Annotated walk-through: a nanobody binder against a PadR N-terminal domain protein

The target is a transcription regulator PadR N-terminal domain-containing protein from Alphaproteobacteria; the sequence shown may be one domain of it.

Target sequence: MKRNRPLSSQAQDLLAILASAPNDWCYGYELMKATGIKSGTLYPVLMRLDERGLLESKWTPPDVEGKPPRHAYRLTDAGLKAAREVKASSPTLTSFKEQTA

Starting nanobody sequence: QVQLQESGGGLVQAGGSLRLSCAASEHILRITAVGWFRQAPGKEREFVAAILYFFDTTYYADSVKGRFTISRDNAKRTQYLQMSSLKPEDTAVYYCAAQEKYSDTVGPSDMDYWGQGTQVTVSS

Here is the predicted structure of the unmutated complex.
Amino acid sequence: MKRNRPLSSQAQDLLAILASAPNDWCYGYELMKATGIKSGTLYPVLMRLDERGLLESKWTPPDVEGKPPRHAYRLTDAGLKAAREVKASSPTLTSFKEQTA
Amino acid sequence: QVQLQESGGGLVQAGGSLRLSCAASEHILRITAVGWFRQAPGKEREFVAAILYFFDTTYYADSVKGRFTISRDNAKRTQYLQMSSLKPEDTAVYYCAAQEKYSDTVGPSDMDYWGQGTQVTVSS
Repeated sequence: MKRNRPLSSQAQDLLAILASAPNDWCYGYELMKATGIKSGTLYPVLMRLDERGLLESKWTPPDVEGKPPRHAYRLTDAGLKAAREVKASSPTLTSFKEQTA
Repeated sequence: QVQLQESGGGLVQAGGSLRLSCAASEHILRITAVGWFRQAPGKEREFVAAILYFFDTTYYADSVKGRFTISRDNAKRTQYLQMSSLKPEDTAVYYCAAQEKYSDTVGPSDMDYWGQGTQVTVSS
């Protein structure tokens, strides 16, 4: 979907968290811990951000040969722009309590 | 209740090819990832390859990269492991697995369903 529909509050929370460290690759468990969003909601939201071109992902290889890899996430340039637009249009970003999910 | 069934194993000469298939008994599961693992006699089970469904991305262990290709056919609820340029060290029981619970990892503890395994033997 190429149109920019309004993002859910959970998607906005994820954009804000990812934009706070835009050069770092984050794992889903870190994002769940930071946002309180559970895995059943977190990963579909990440997929929708990726679908919109706002998120990129990569495989992190294992430390030990034969062990499984881990998948990590970061905002694209478009994702960073979207995060700034959300912050600019939402005064509640300075008061997280008012954005209770 | 989902059951996984591997097929396509067997005996092959070094340099040869095999295609393993892994079919699920039912579609109603929300599968988030599929993967292949292998275990040679006297060795630990090791990761071979996986697909994350939501991101449609794959990962291969270094020992098989460039020789093996994992793929899926969503209409048939089947995943495949195409093995080429086989070596004697690829000899193992190969297991398919599927993940229902979302995770960043595709290790054995992250897989909810397992097949019974299929033997692949590569003769020198």

All structures and binding effects described here were computed, not measured, and however plausible they look, they remain predictions. Residues are numbered sequentially along each chain.

1. The first variant carried one substitution, Gly107 to Asp, in CDR3 of the binder. Gly107 had no side chain to offer and only grazed the target's Pro68. Placed in the starting design, the first reference, this substitution was predicted to shift binding favorably, so Asp107 was carried forward. The new side chain still only grazed Pro68, while the binder's Phe47 gained a contact with the target's Lys67. These contacts do not clearly explain the gain.

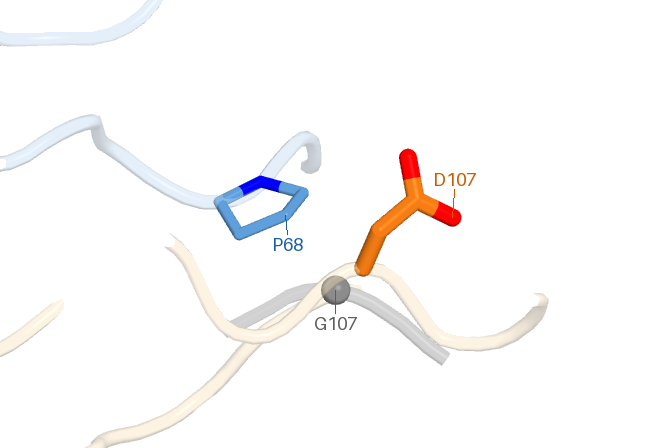
Gly107 to Asp, with the old side chain in gray, the new one in orange and the target's Pro68 in blue. These views use one predicted model apiece and draw its polar contacts as dashes; the text follows the consensus of the predictions, so the two can differ.

2. The next substitution was Val106 to Phe, also in CDR3. In the reference, Val106 sat at the edge of the interface and made slight contact with the target's Pro68. Against the target, the Phe106 form was predicted to perform far worse than the reference, which stayed unchanged. Phe106 did reach the target's Trp59, but the binder's Phe47, Phe54 and Phe55 each lost a contact, with Lys67, Tyr43 and Leu55 respectively. The bulkier ring probably cost more among its neighbors than it earned itself.

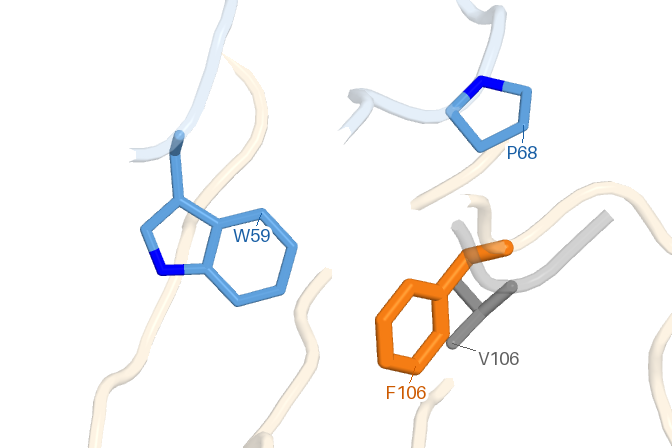
Val106 to Phe, shown with the target's Trp59 and Pro68.

3. Four substitutions came together here: Phe54 to Trp, Phe55 to Tyr and Tyr59 to Arg in CDR2, and Lys101 to Met in CDR3. Phe54 had lain against the target's Tyr43 and Met47. Phe55 filled a largely greasy patch that included Leu46, Met47, Leu55 and Tyr73. Tyr59 covered Trp59, Pro62 and Pro69, and Lys101 only skimmed Ser39. Benchmarked against the reference, the variant was predicted to rank far lower, and it was set aside. The model did not settle on a trustworthy arrangement, so there are no new contacts to interpret, and the failure cannot be assigned to any one of the four.

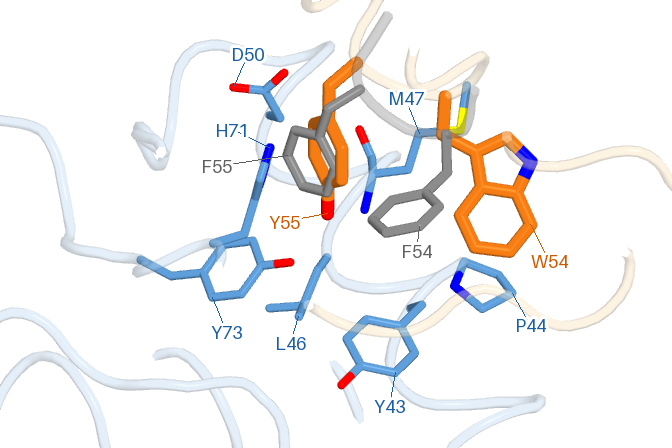
Phe54 to Trp and Phe55 to Tyr, shown with target residues Tyr43, Pro44, Leu46, Met47, Asp50, His71 and Tyr73.

4. This variant changed Phe55 to Arg on its own. Phe55 was the CDR2 residue with the widest reach, touching the target's Leu46, Met47, Asp50, Leu55, Ser57, His71 and Tyr73. Placed in the reference, Arg55 was predicted to shift binding strongly in the unfavorable direction, and Phe55 was kept. Arg55 formed a salt bridge with the target's Asp50, but the broad contact with the other residues was gone. One charge pair probably could not repay the loss of so much hydrophobic surface.

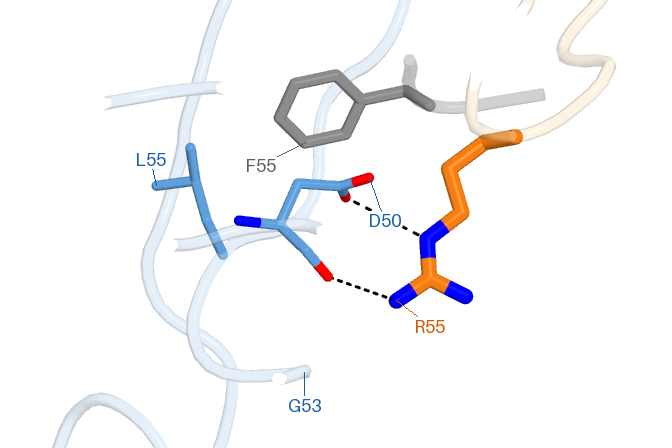
Phe55 to Arg, with the old binder laid onto the new pose and the target's Asp50, Gly53 and Leu55 drawn.

5. Next came Phe54 to Met in CDR2. Phe54 rested on the target's Tyr43 and Met47. Against the target, the Met54 form was predicted to perform better than the reference, and it became the new reference, alongside Asp107. Met54 kept both contacts and added Pro44, although the neighboring Phe55 lost its contact with Leu55. A slim, flexible, hydrophobic side chain may suit this patch better than a rigid ring.

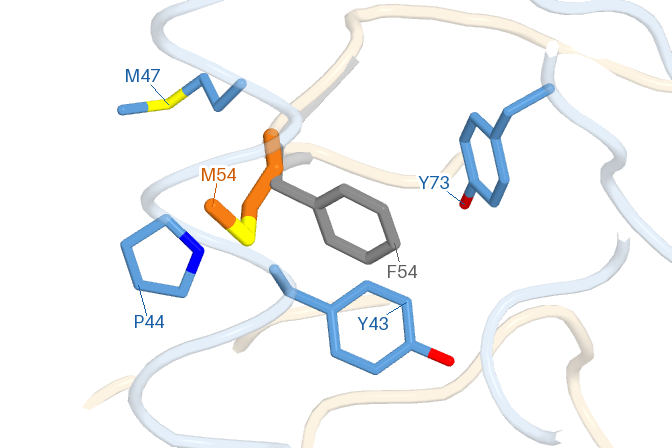
Phe54 to Met, shown with the target's Tyr43, Pro44, Met47 and Tyr73.

6. Here Thr58, at the CDR2 edge of the interface, was changed to Val. Thr58 met the target's Trp59 through a hydrogen bond from its backbone, not its side chain. Benchmarked against the reference, the variant was predicted to rank equally for binding, and the reference was left as it was. Val58 lost that hydrogen bond and merely skirted Trp59. The bond was apparently worth little, and the hydroxyl group had no recorded role to lose.

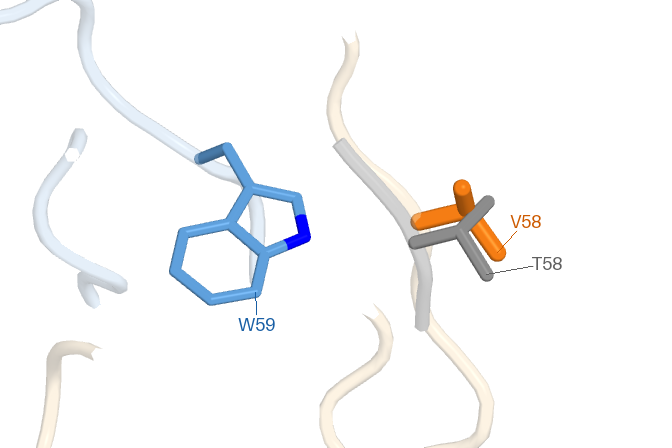
Thr58 to Val, shown with the target's Trp59.

7. The substitution Ser103 to Gly fell in CDR3, beside Asp104. Ser103 itself had only a marginal contact with the target's Tyr43. Placed in the reference, Gly103 was predicted to shift binding unfavorably, and it was not adopted. Its own contact was no different, but Asp104 lost its hydrogen bond to the backbone of Tyr29, and Thr105 lost one to the backbone of Pro69. Glycine's extra flexibility may have loosened the loop around Asp104.

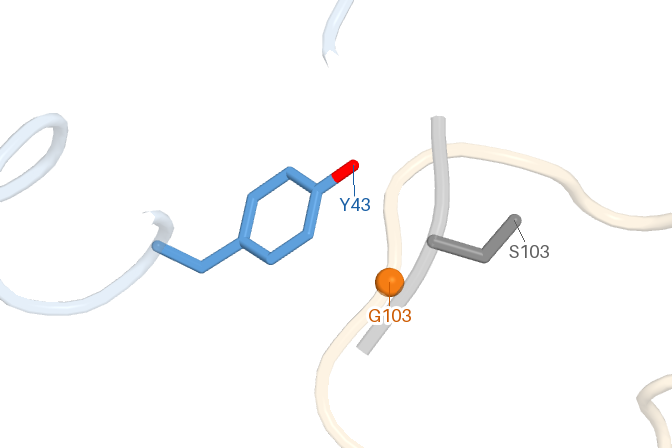
Ser103 to Gly, shown with the target's Tyr43.

8. Pro108, near the end of CDR3, was changed to Glu. Pro108 came only just within reach of the target's Pro68. Against the target, the Glu108 form was predicted to perform worse than the reference, which was retained. Glu108 held no lasting contact. Elsewhere, Thr57 lost its hydrogen bond to His71, and Asp104 lost its hydrogen bond to Tyr73 and its packing against His71. Replacing a rigid residue with a flexible, charged one may have disturbed the loop.

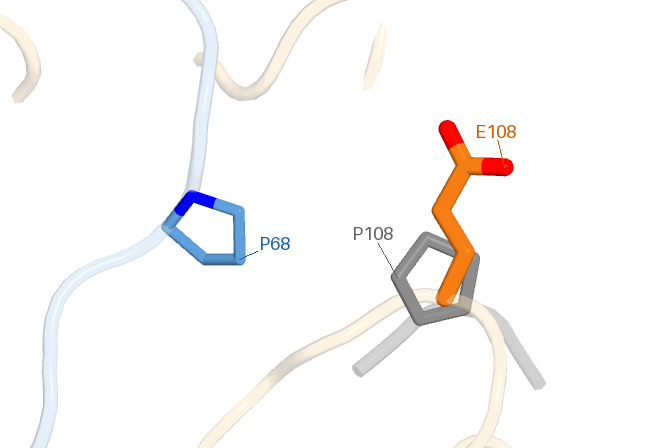
Pro108 to Glu, shown with the target's Pro68.

9. Another group of four followed: Leu52 to Phe, Thr57 to His and Tyr59 to His in CDR2, and Ser103 to Ile in CDR3. Leu52 had sat against the target's Trp59 and His71. Thr57 touched Trp59 and hydrogen-bonded to His71, Tyr59 covered Trp59 and Pro69, and Ser103 lay at the margin near Tyr43. Benchmarked against the reference, the variant was predicted to rank far lower, and none of the four was kept. No reliable pose emerged, so the model shows neither new contacts nor which substitution did the harm.

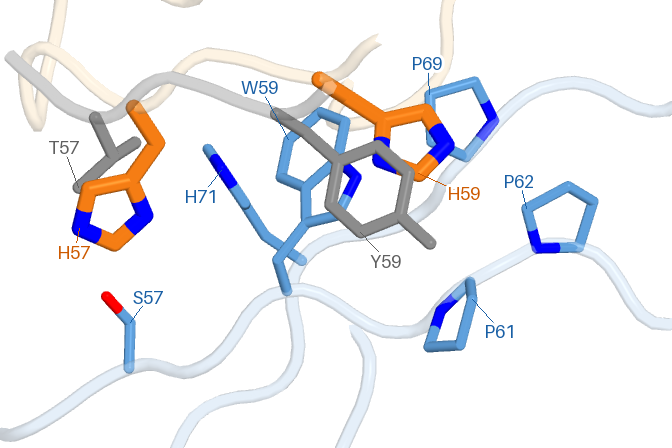
Thr57 to His and Tyr59 to His, shown with target residues Ser57, Trp59, Pro61, Pro62, Pro69 and His71.

10. Asp104 to Glu kept the negative charge and lengthened the side chain. Asp104 was the hub of CDR3: its side chain hydrogen-bonded to the backbone of the target's Gly28 and Tyr29 and to the side chains of Tyr43 and Tyr73, while its backbone paired with that of His71. Placed in the reference, Glu104 was predicted to shift binding strongly in the unfavorable direction, so Asp104 remained. Glu104 gained a salt bridge with Arg70 and kept a hydrogen bond to Tyr43, but lost those to Gly28, Tyr29 and Tyr73. The longer side chain probably could not satisfy the same compact network.

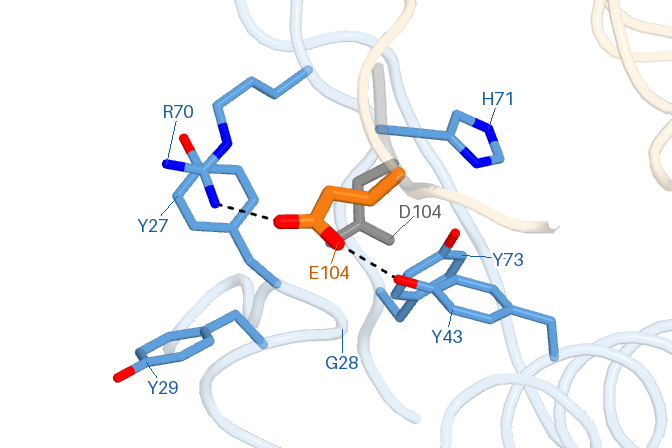
Asp104 to Glu, shown with target residues Tyr27, Gly28, Tyr29, Tyr43, Arg70, His71 and Tyr73.

11. Leu52 to Ser put a small polar residue in CDR2. Leu52 lay against the target's Trp59 and His71. Against the target, the Ser52 form was predicted to perform on a par with the reference, which did not change. Ser52 kept Trp59 but lost His71. Meanwhile the binder's Ala50 came to rest on Trp59, and Thr57 gained a backbone hydrogen bond to it. These new contacts may have offset the loss of hydrophobic bulk.

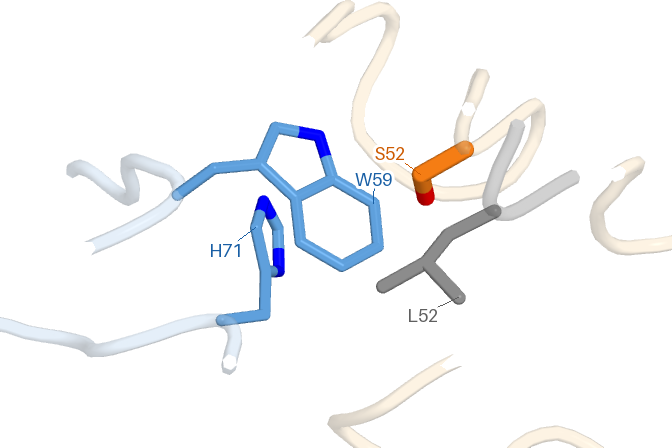
Leu52 to Ser, shown with the target's Trp59 and His71.

12. The same position was then changed from Leu52 to Val, again starting from contacts with the target's Trp59 and His71. Benchmarked against the reference, the variant was predicted to rank far lower, and Leu52 stayed. Val52 kept Trp59 and lost His71, just as Ser52 had, so its own contacts do not explain the result. The difference was that Asp104 also lost its packing against His71 and its hydrogen bond to Tyr73.

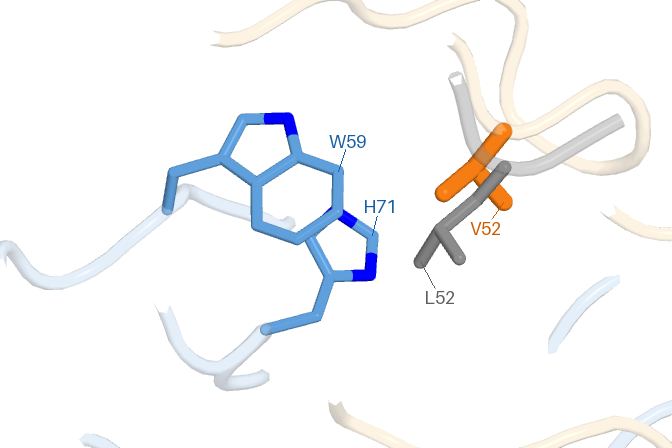
Leu52 to Val, shown with the target's Trp59 and His71.

13. This variant combined Met54 to Phe, Thr57 to Ser and Thr58 to Pro in CDR2 with Asp107 to Gly in CDR3. Met54 had touched the target's Tyr43, Pro44 and Met47. Thr57 touched Trp59 and hydrogen-bonded to His71, Thr58 made its backbone hydrogen bond to Trp59, and Asp107 grazed Pro68. Placed together in the reference, the four were predicted to shift binding strongly in the unfavorable direction, and all were dropped. Phe54 held only Met47, although Ser57 hydrogen-bonded to both Trp59 and His71. Phe47 lost its backbone pairing with Gly66 and its contacts with Lys67 and Pro68. Two of the changes restored starting residues that had been replaced with a predicted gain, but the group does not show how much each contributed.

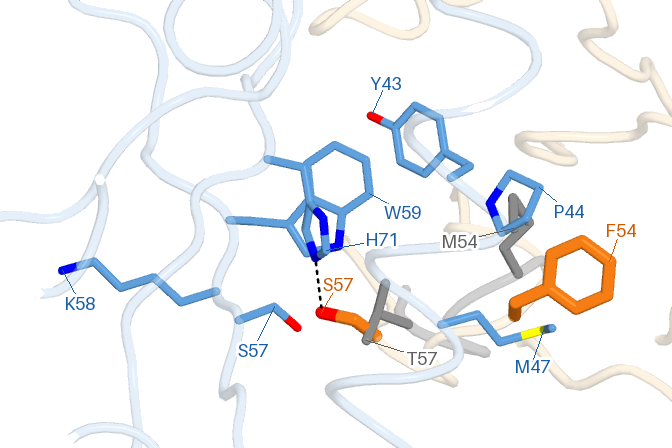
Met54 to Phe and Thr57 to Ser, shown with target residues Tyr43, Pro44, Met47, Ser57, Lys58, Trp59 and His71.

14. Tyr59 to Asn tested the end of CDR2 alone. The binder's Tyr59 lay across the target's Trp59 and Pro69. Against the target, the Asn59 form was predicted to perform far worse than the reference, and Tyr59 was kept. Asn59 still touched both residues, and the only other recorded loss was Phe47's contact with Lys67. The contact list does not account for so large a drop, though a small polar side chain offers less surface than an aromatic ring.

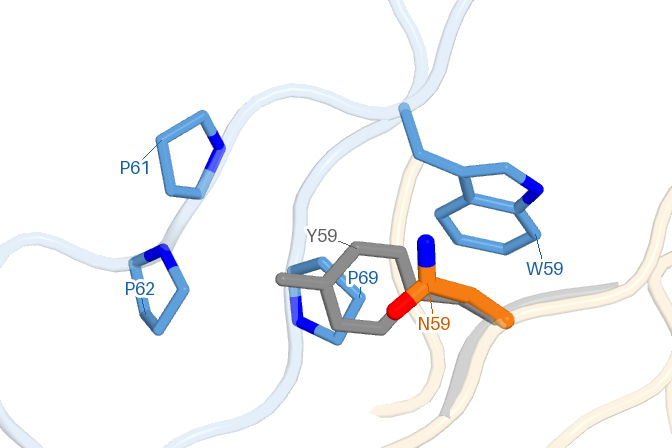
Tyr59 to Asn, shown with the target's Trp59, Pro61, Pro62 and Pro69.

15. Four substitutions were combined: Leu52 to Ser and Thr58 to Val in CDR2, and Gln99 to Arg and Ser103 to Gly in CDR3. Leu52 had packed against the target's Trp59 and His71, Thr58 had its backbone hydrogen bond to Trp59, Gln99 had no lasting contact, and Ser103 sat marginally near Tyr43. Benchmarked against the reference, the variant was predicted to rank higher for binding, and all four were carried forward. Ser52 kept Trp59, which also gained contacts from the binder's Ala50 and Val106 and a backbone hydrogen bond from Thr57. Arg99 still made no lasting contact. The closer fit around Trp59 may have helped, but the gain belongs to the group: alone, Ser52 and Val58 had been neutral and Gly103 unfavorable, while Arg99 was never tested separately.

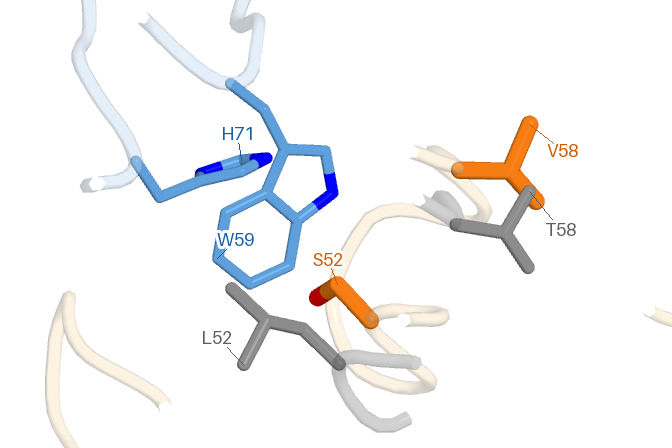
Leu52 to Ser and Thr58 to Val, shown with the target's Trp59 and His71.

16. Asp104 to Glu was tried again, now in the updated reference. Asp104 still hydrogen-bonded to the backbone of the target's Gly28 and Tyr29 and to the side chains of Tyr43 and Tyr73. Placed in this reference, Glu104 was again predicted to shift binding unfavorably, and Asp104 was retained. Glu104 formed the salt bridge with Arg70 and this time kept the hydrogen bond to Gly28's backbone, but lost those to Tyr29 and Tyr73. As before, the added length probably disrupted the network more than the salt bridge repaid.

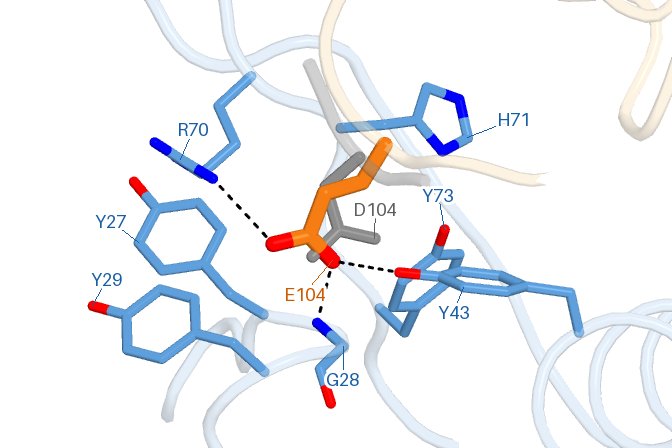
Asp104 to Glu in the updated reference, shown with target residues Tyr27, Gly28, Tyr29, Tyr43, Arg70, His71 and Tyr73.

The best design overall was therefore the variant from paragraph 15, predicted to bind far better than the starting design. It carried Ser52, Met54, Val58, Arg99, Gly103 and Asp107.

Final nanobody sequence: QVQLQESGGGLVQAGGSLRLSCAASEHILRITAVGWFRQAPGKEREFVAAISYMFDTVYYADSVKGRFTISRDNAKRTQYLQMSSLKPEDTAVYYCAAREKYGDTVDPSDMDYWGQGTQVTVSS

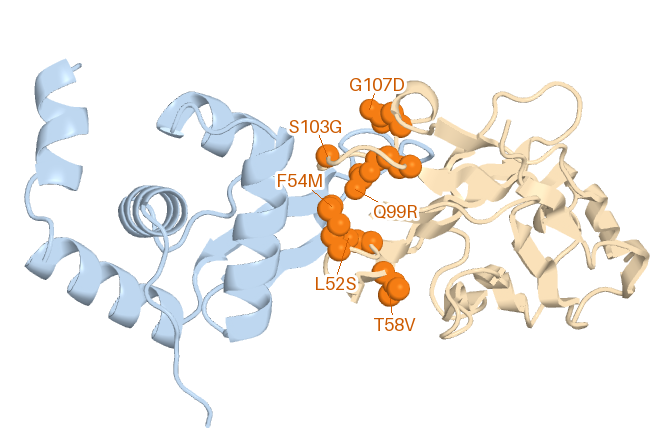
The whole final complex, with the target in pale blue, the binder in pale orange and the side chains that differ from the start as orange spheres.

What this target wants from a binder, as far as the predictions go, is a compact acid at the center of CDR3 and well-fitted hydrophobic side chains around it. They favor Asp at 104, where it reaches Gly28, Tyr29, Tyr43 and Tyr73; Glu fell short both times, despite its salt bridge with Arg70. At 55 they favor Phe on the patch around Leu46, Met47 and Tyr73, and advise against trading it for a positive charge. At 54 they favor a flexible hydrophobic residue, Met, over the original Phe. At 59 they favor Tyr against Trp59 and the nearby prolines, since Asn alone did far worse; Arg and His appeared only within failed groups and remain unresolved.

Other positions call for caution. Position 52 accepted Ser but not Val, and position 58 tolerated Val. The predictions disfavor bulky Phe at 106 and Glu at 108, and favor Asp at 107 without a clear reason from its contacts. Gly103 looked harmful alone yet belonged to the best group, so its value seems to depend on context. Phe47, which lines Gly66 through Pro69, was never varied; keeping it is sensible, but untested.